# Fitting a minibinder to a plant fatty acyl-CoA reductase

A tryptophan stands out in this binding site, its broad indole ring set among leucine, valine and methionine side chains. It belongs to the target, a fatty acyl-CoA reductase from Mesangiospermae, and the sequence shown may be just one domain of the enzyme.

Target sequence: MELGSVIQVLENKTILVTGATGFLAKIFVEKILRVQPNVKKLYLLVRAADAKSASQRLQNEVIAKDLYRVLREKLGANWNSFISEKVTSVPGDITLENLGVKDSNLVEEMWREVNIVVNVAATTNFDDRYDVH

Starting binder, 67 residues: DDYPEITIIIGGRYATVRIRGDTIEAEFRTRESPLPGLRPPSSEEAREELLREALAFAIEVARDYLQ

Backbone model:
């Protein structure tokens, strides 16, 4: 499978990413933004009390990291506008109903727009817990 | 033993990439995901194509993780 073909199928797609502060998720998000800048939007689900806290976590724990340095430098003055257009942090919790998203307008927007859900986890003994009863 | 995992979900179907040590394991799951796809492509053929291509992307992400 050629990477170029894979990149094209993600064009104009809206993707919900969970586990977004984990290292694997940061690599996933950075690679999409770098190789398919025409993705429509990424919603990054983060555990946070509200939209302000979620935005701060996105800034501090994801896009300010050194992993994003080359992309940030490439975009230069356009970095903030690119991130504002392409990335939305979502306060929530994957274990809760409606992903714990309290903003009903945001829930409706996500249900209408999201094409792909990507759950990223650092699985710690998940298989061991599968048989617990 | 932590092994990081990416699950791609489209229209209630999913594929998983798991990193175990320095090995990448990828598979299509036969059962529905606990996280339903929200607005998948309109045809089942387009959904399967998108899932397969997204899985290939996730494998490349896993390779980057192992570098």
């Amino acid at each position: 499978m050629e990477l170029g073909s894979v990149i094209q199928v993600l064009e104009n797609k809206t993707i919900l990413v969970t586990g977004a502060t984990g290292f694997l998720a940061k690599i996933f998000v950075e690679k999409i933004l770098r190789v398919q800048p025409n993705v429509k939007k990424l919603y990054l689900l983060v555990r946070a009390a509200d939209a302000k806290s979620a935005s701060q976590r996105l800034q501090n724990e994801v896009i300010a990291k050194d992993l994003y340095r080359v992309l940030r430098e490439k975009l230069g003055a356009n970095w903030n506008s690119f991130i504002s257009e392409k990335v939305t942090s979502v306060p929530g919790d994957i274990t809760l109903e409606n992903l714990g998203v309290k903003d009903s307008n945001l829930v409706e927007e996500m249900w209408r727009e999201v094409n792909i859900v990507v759950n990223v986890a650092a699985t710690t003994n998940f298989d061991d817990r599968y048989d617990v009863h | 033993d932590d092994y990081p995992e990416i699950t791609i979900i489209i229209g209630g179907r999913y594929a998983t990439v798991r990193i175990r040590g320095d090995t990448i394991e990828a598979e299509f799951r036969t059962r529905e995901s606990p996280l339903p796809g929200l607005r998948p492509p309109s045809s089942e053929e387009a959904r399967e194509e998108l899932l397969r291509e997204a899985l290939a992307f996730a494998i490349e992400v896993a390779r980057d993780y192992l570098q």

The binder's first strand pairs with the target strand running from Val117 to Thr123. A binder loop reaches target Trp111, while the binder's helix lies against the target helices bearing Val9 and Phe28. All structures and changes in binding here come from computation, with nothing measured at the bench.

Each step makes one or more replacements in the template, meaning the best binder so far.

## Step 1: p.Arg31Trp

Predicted binding is essentially unchanged by p.Arg31Trp. Neither arginine nor tryptophan keeps a steady contact with the target from this binder loop position, so the new ring apparently has nothing to settle against. The starting design remains the template.

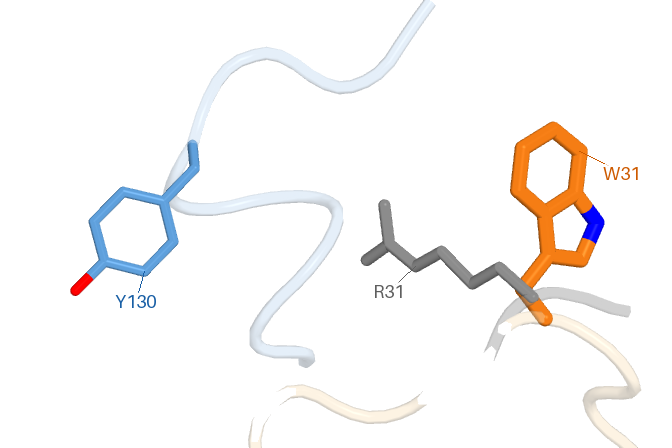
Binder p.Arg31Trp, with the old side chain in gray, the new one in orange and target Tyr130 in blue. Here and below, any dashes link polar atoms that lie close in one sampled model; the text follows the consensus of the predictions, so the two can differ.

## Step 2: p.Pro36Phe

With p.Pro36Phe, the modelled interaction stays about as strong. The binder's loop proline only grazes target Val117, whereas phenylalanine rests against both Val117 and Leu99. That extra hydrophobic contact brings no clear benefit, for reasons the contacts do not reveal, and proline stays.

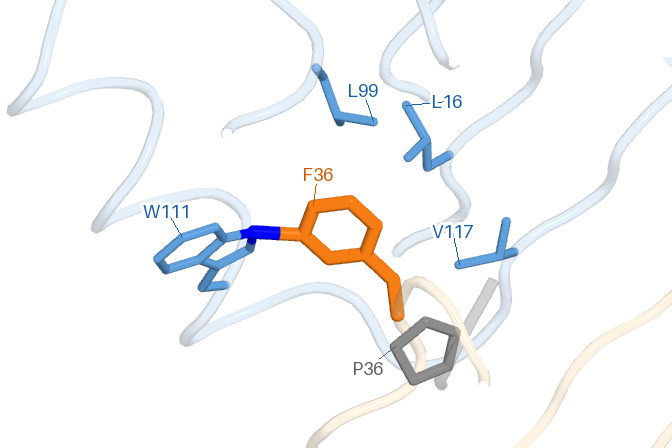
The p.Pro36Phe replacement with target Leu16, Leu99, Trp111 and Val117.

## Step 3: p.Ile9Ala + p.Glu53Ala

The pair p.Ile9Ala + p.Glu53Ala gives a predicted gain. In the binder's first strand, Ala9 gives up isoleucine's packing against target Val117 but keeps the backbone hydrogen bond, and binder Leu35 now reaches that valine. In the helix, Ala53 meets target Val6 as well as Val9, which the glutamate already touched.

Nearby, binder Glu49 picks up target Val9, and binder Ala56 takes over from Phe57 against target Val6. A methyl group plausibly suits these valines better than a carboxylate, but neither replacement can be credited alone. Both enter the template.

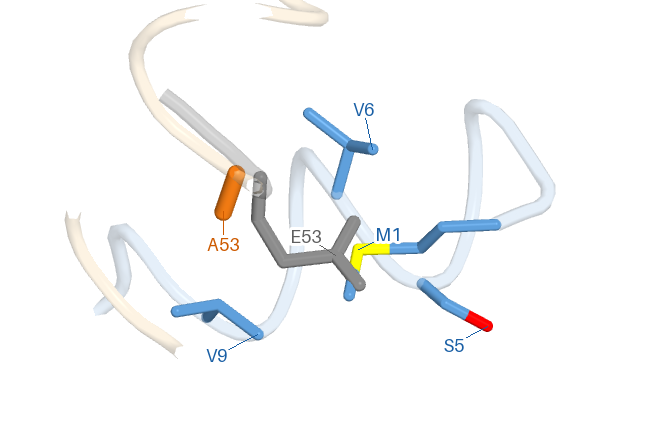
The p.Glu53Ala replacement with target Met1, Ser5, Val6 and Val9.

## Step 4: p.Ile19Trp + p.Asp64Leu

Combining p.Ile19Trp + p.Asp64Leu produces a large predicted loss. In the template, Ile19 of the second strand lies against target Leu24, and helix residue Asp64 forms a salt bridge with target Lys31.

The variant cannot be placed reliably on the target, so its contacts are unknown. Tryptophan may be too bulky, and leucine cannot make a salt bridge; either or both could be responsible. Neither is kept.

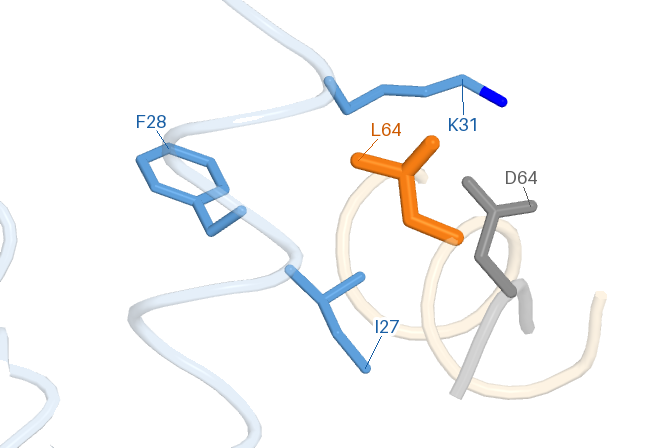
The p.Asp64Leu replacement with target Ile27, Phe28 and Lys31.

## Step 5: p.Leu38Phe

After p.Leu38Phe, the modelled interaction gets stronger. The binder's loop leucine already contacts target Trp111, Val114 and Val117. Phenylalanine retains these and extends to target Leu16, Leu99 and Met110, suggesting that its larger, flat ring fills this hydrophobic pocket more completely.

Elsewhere, binder Phe57 gains target Val35, while binder Asp2 loses its packing against target Thr123. As the only replacement, Phe38 earns the credit, and it joins the template.

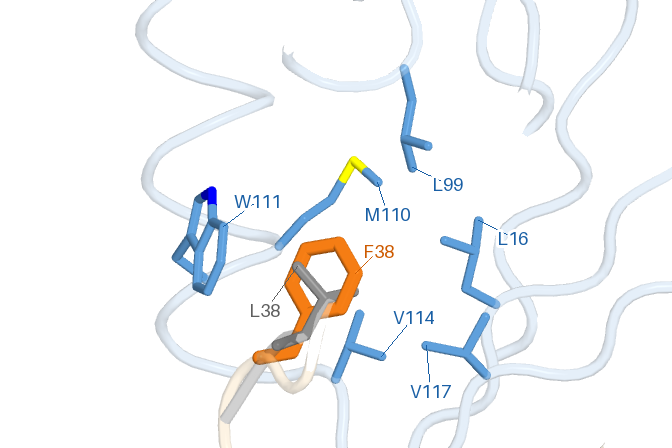
The p.Leu38Phe replacement with target Leu16, Leu99, Met110, Trp111, Val114 and Val117.

## Step 6: p.Ile8Val + p.Ala9Tyr

For p.Ile8Val + p.Ala9Tyr, the result is a predicted loss. Binder position 8 only skims the target strand with either side chain. Tyr9 keeps the backbone bond to target Val117 and adds side-chain packing there, but binder Leu35 loses target Asn119 and binder Phe38 loses target Leu99.

Bulk at position 9 may crowd the binder loop, which would also fit step 3, although Val8 could contribute. The template keeps Ile8 and Ala9.

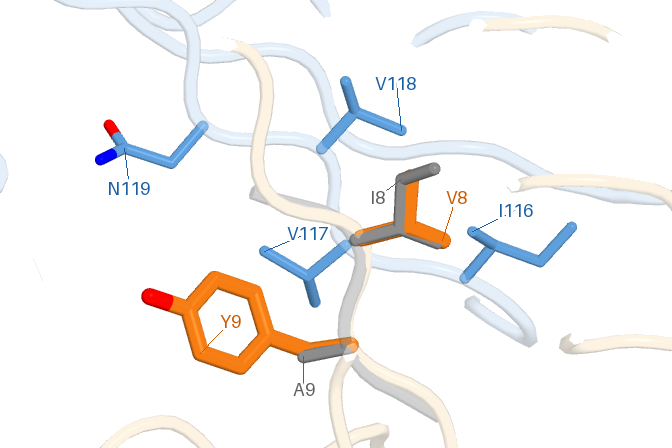
The p.Ile8Val + p.Ala9Tyr replacements with target Ile116, Val117, Val118 and Asn119.

## Step 7: p.Leu35Pro

Introducing p.Leu35Pro weakens the modelled interaction. Leucine in this binder loop spans target Ile94, Val117 and Asn119, while proline holds only Val117. Binder Phe38 also loses target Leu99. Proline's shorter reach and constrained backbone probably spoil the loop's fit, and Leu35 is retained.

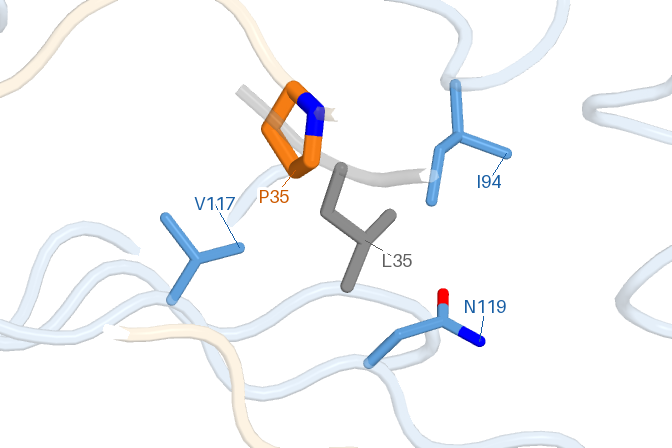
The p.Leu35Pro replacement with target Ile94, Val117 and Asn119.

## Step 8: p.Arg39Lys

The replacement p.Arg39Lys makes little predicted difference. Lysine loses arginine's hydrogen bond to the backbone of target Arg112 but still leans on that residue, and its own backbone still bonds to target Val114 and Asn115. Those shared contacts seem to be what matters at this loop position. The template keeps arginine.

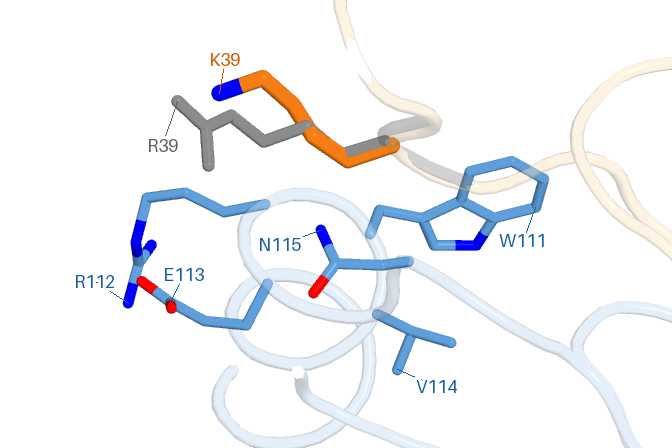
The p.Arg39Lys replacement with target Trp111 through Asn115.

## Step 9: p.Glu49Ala + p.Tyr65Gly

Together, p.Glu49Ala + p.Tyr65Gly bring a predicted loss. In the binder helix, Glu49 rests against target Val9, and Tyr65 covers target Phe23, Leu24 and Ile27. Alanine and glycine hardly reach those partners, and a new contact between binder Pro4 and target Leu24 does not compensate.

Uncovering the hydrophobic patch is a likely cause, and glycine also tends to destabilize helices, but the effect of Ala49 cannot be separated. Both replacements are dropped.

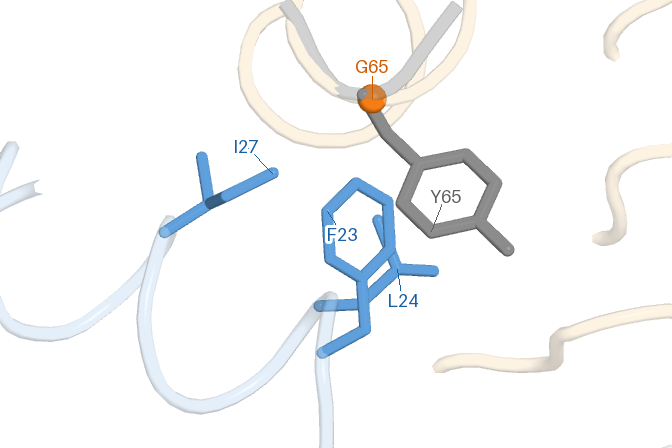
The p.Tyr65Gly replacement with target Phe23, Leu24 and Ile27.

## Step 10: p.Asp2Ser

With p.Asp2Ser, predicted binding holds level. At the start of the binder's first strand, aspartate just brushes target Ala122, Thr123 and Thr124, while serine settles against Ala122. So small a contact apparently adds little, and Asp2 stays.

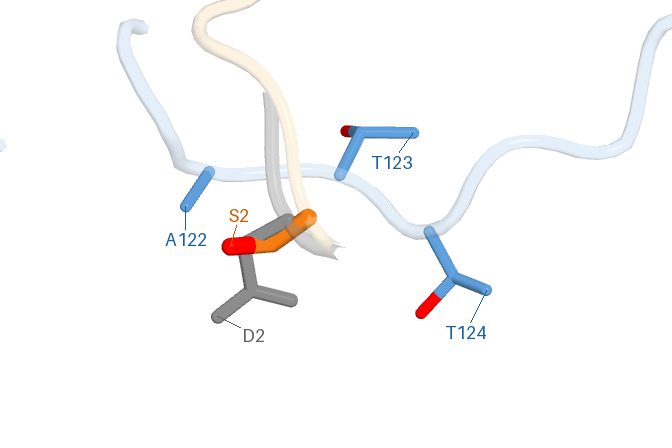
The p.Asp2Ser replacement with target Ala122, Thr123 and Thr124.

## Step 11: p.Glu5Gly

Making p.Glu5Gly yields neither a predicted gain nor a loss. This binder strand position bonds to target Ala121 through its backbone, which glycine can also do. Binder Arg29 gains a salt bridge to target Asp131, and binder Arg31 a hydrogen bond to the backbone of target Tyr130. These might offset glycine's flexibility, or simply matter little. The template is unchanged.

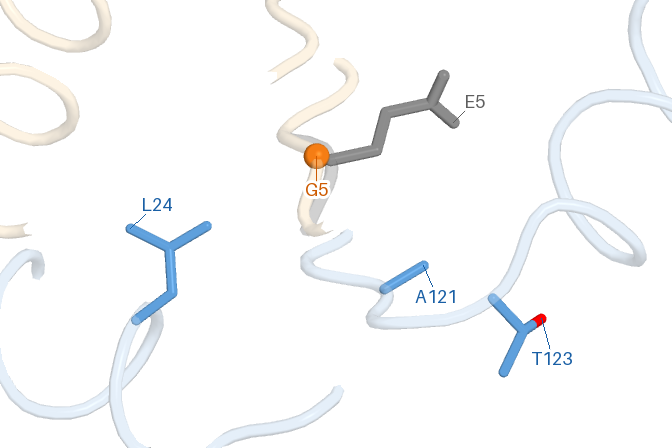
The p.Glu5Gly replacement with target Leu24, Ala121 and Thr123.

## Step 12: p.Asp2Glu + p.Ala56Gln

Under p.Asp2Glu + p.Ala56Gln, the modelled interaction remains much the same. The binder's longer Glu2 lies along target Ala122, Thr123 and Thr124, which aspartate only brushed. In the helix, Gln56 contacts target Val6 just as alanine does. As in step 10, closer contact at the strand's tip shows no evident benefit, and neither replacement is adopted.

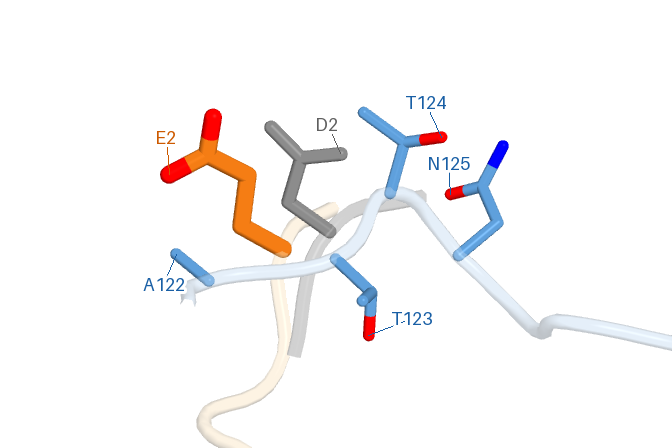
The p.Asp2Glu replacement with target Ala122, Thr123, Thr124 and Asn125.

## Step 13: p.Arg20Ser

The p.Arg20Ser variant is predicted to bind about as well as the template. Neither side chain makes a lasting target contact from the binder's second strand, which probably explains why the charge is dispensable. Arg20 remains.

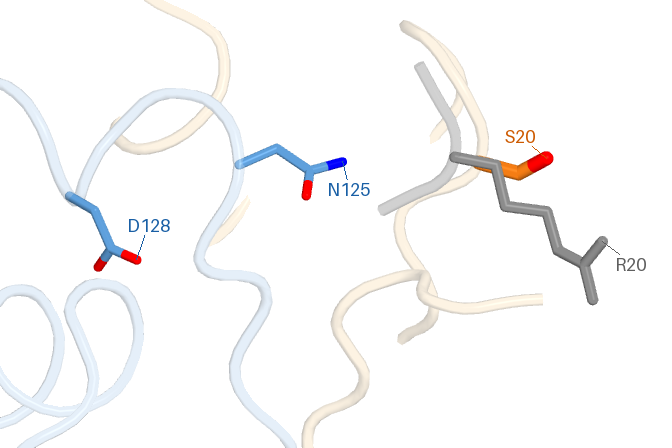
The p.Arg20Ser replacement with target Asn125 and Asp128.

## Step 14: p.Tyr3Thr + p.Ile6Val

The combination p.Tyr3Thr + p.Ile6Val leaves predicted binding roughly where it is. In the template's first strand, Tyr3 lightly touches target Ala121 through Thr124, and threonine grazes only Ala121. Binder Val6 preserves isoleucine's packing against target Leu24 and Val120, as suits another branched, strand-favoring hydrophobic residue. Neither is carried forward.

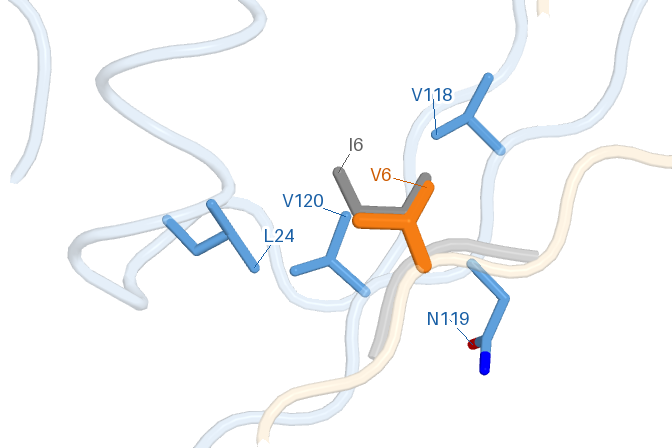
The p.Ile6Val replacement with target Leu24, Val118, Asn119 and Val120.

## Step 15: p.Tyr3Gln

On its own, p.Tyr3Gln has no appreciable predicted effect. Glutamine makes only glancing contact with target Ala121 and Thr123, in place of tyrosine's similarly faint contacts. The aromatic ring seems unnecessary at this binder position, though the template keeps it.

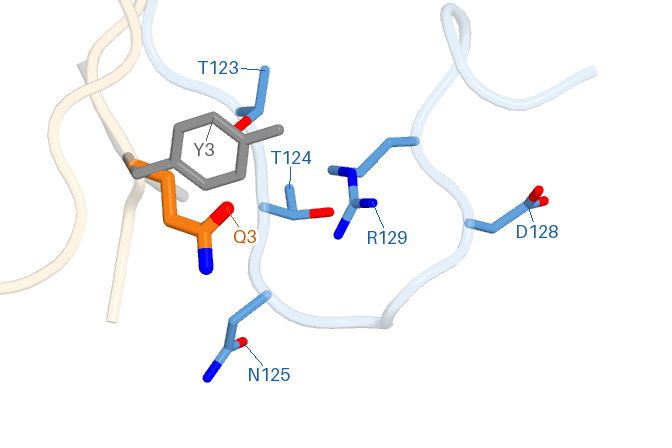
The p.Tyr3Gln replacement with target Thr123, Thr124, Asn125, Asp128 and Arg129.

## Step 16: p.Leu35Tyr + p.Ala53Asn

With p.Leu35Tyr + p.Ala53Asn, the modelled interaction is about as strong as before. In the binder loop, Tyr35 keeps leucine's contacts with target Ile94, Val117 and Asn119 and adds a hydrogen bond to Asn119. In the helix, Asn53 still meets target Val6 and Val9.

Binder Pro36 gains target Trp111 and binder Leu50 gains target Val9, while binder Phe57 loses target Val35. The replacements may each be neutral or may cancel out, and the template stands.

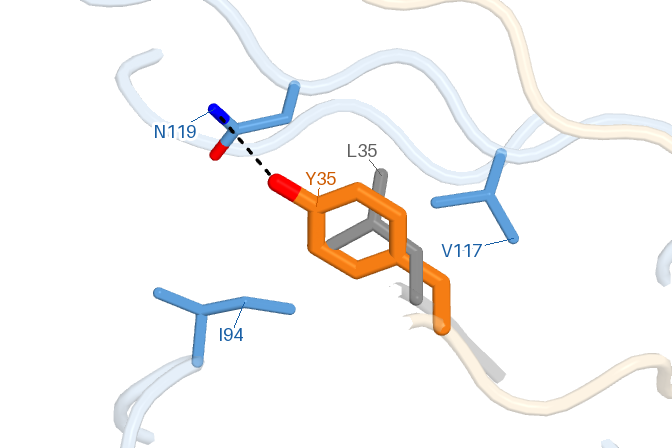
The p.Leu35Tyr replacement with target Ile94, Val117 and Asn119.

## The resulting binder

The best design overall is the one from step 5, carrying p.Ile9Ala + p.Leu38Phe + p.Glu53Ala. It shows a large predicted gain over the start, with a confidently modelled interface.

Final sequence: DDYPEITIAIGGRYATVRIRGDTIEAEFRTRESPLPGFRPPSSEEAREELLRAALAFAIEVARDYLQ

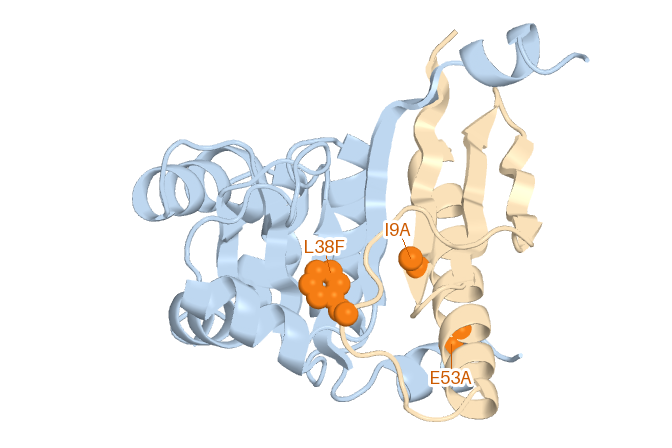
The whole final complex, with the target pale blue, the binder pale orange and the side chains from p.Ile9Ala + p.Leu38Phe + p.Glu53Ala as orange spheres.

## What this target wants

The predictions favor a binder loop that fills the hydrophobic pocket beside target Trp111. Phenylalanine at binder position 38 is the only gain traced to a single replacement. Position 35 appears to need enough reach for target Ile94 and Asn119, which leucine and tyrosine have, while position 39 accepts arginine or lysine.

The binder's first strand pairs through backbone bonds at positions 5, 7 and 9, with a branched hydrophobic side chain at 6. Paired replacements suggest keeping position 9 small. Along the helix, the favored design sets Ala53 against the target's valines, Phe57 and Val61 against target Phe28, Asp64 opposite target Lys31, and Tyr65 over target Phe23, Leu24 and Ile27.

The predictions argue against proline at binder position 35. On evidence from pairs only, they also discourage bulky aromatics at 9 or 19 and removal of the charge at 64 or the ring at 65. The replacements tried at binder positions 2, 3, 5, 20, 31 and 36 offer little predicted benefit, even when they add contacts.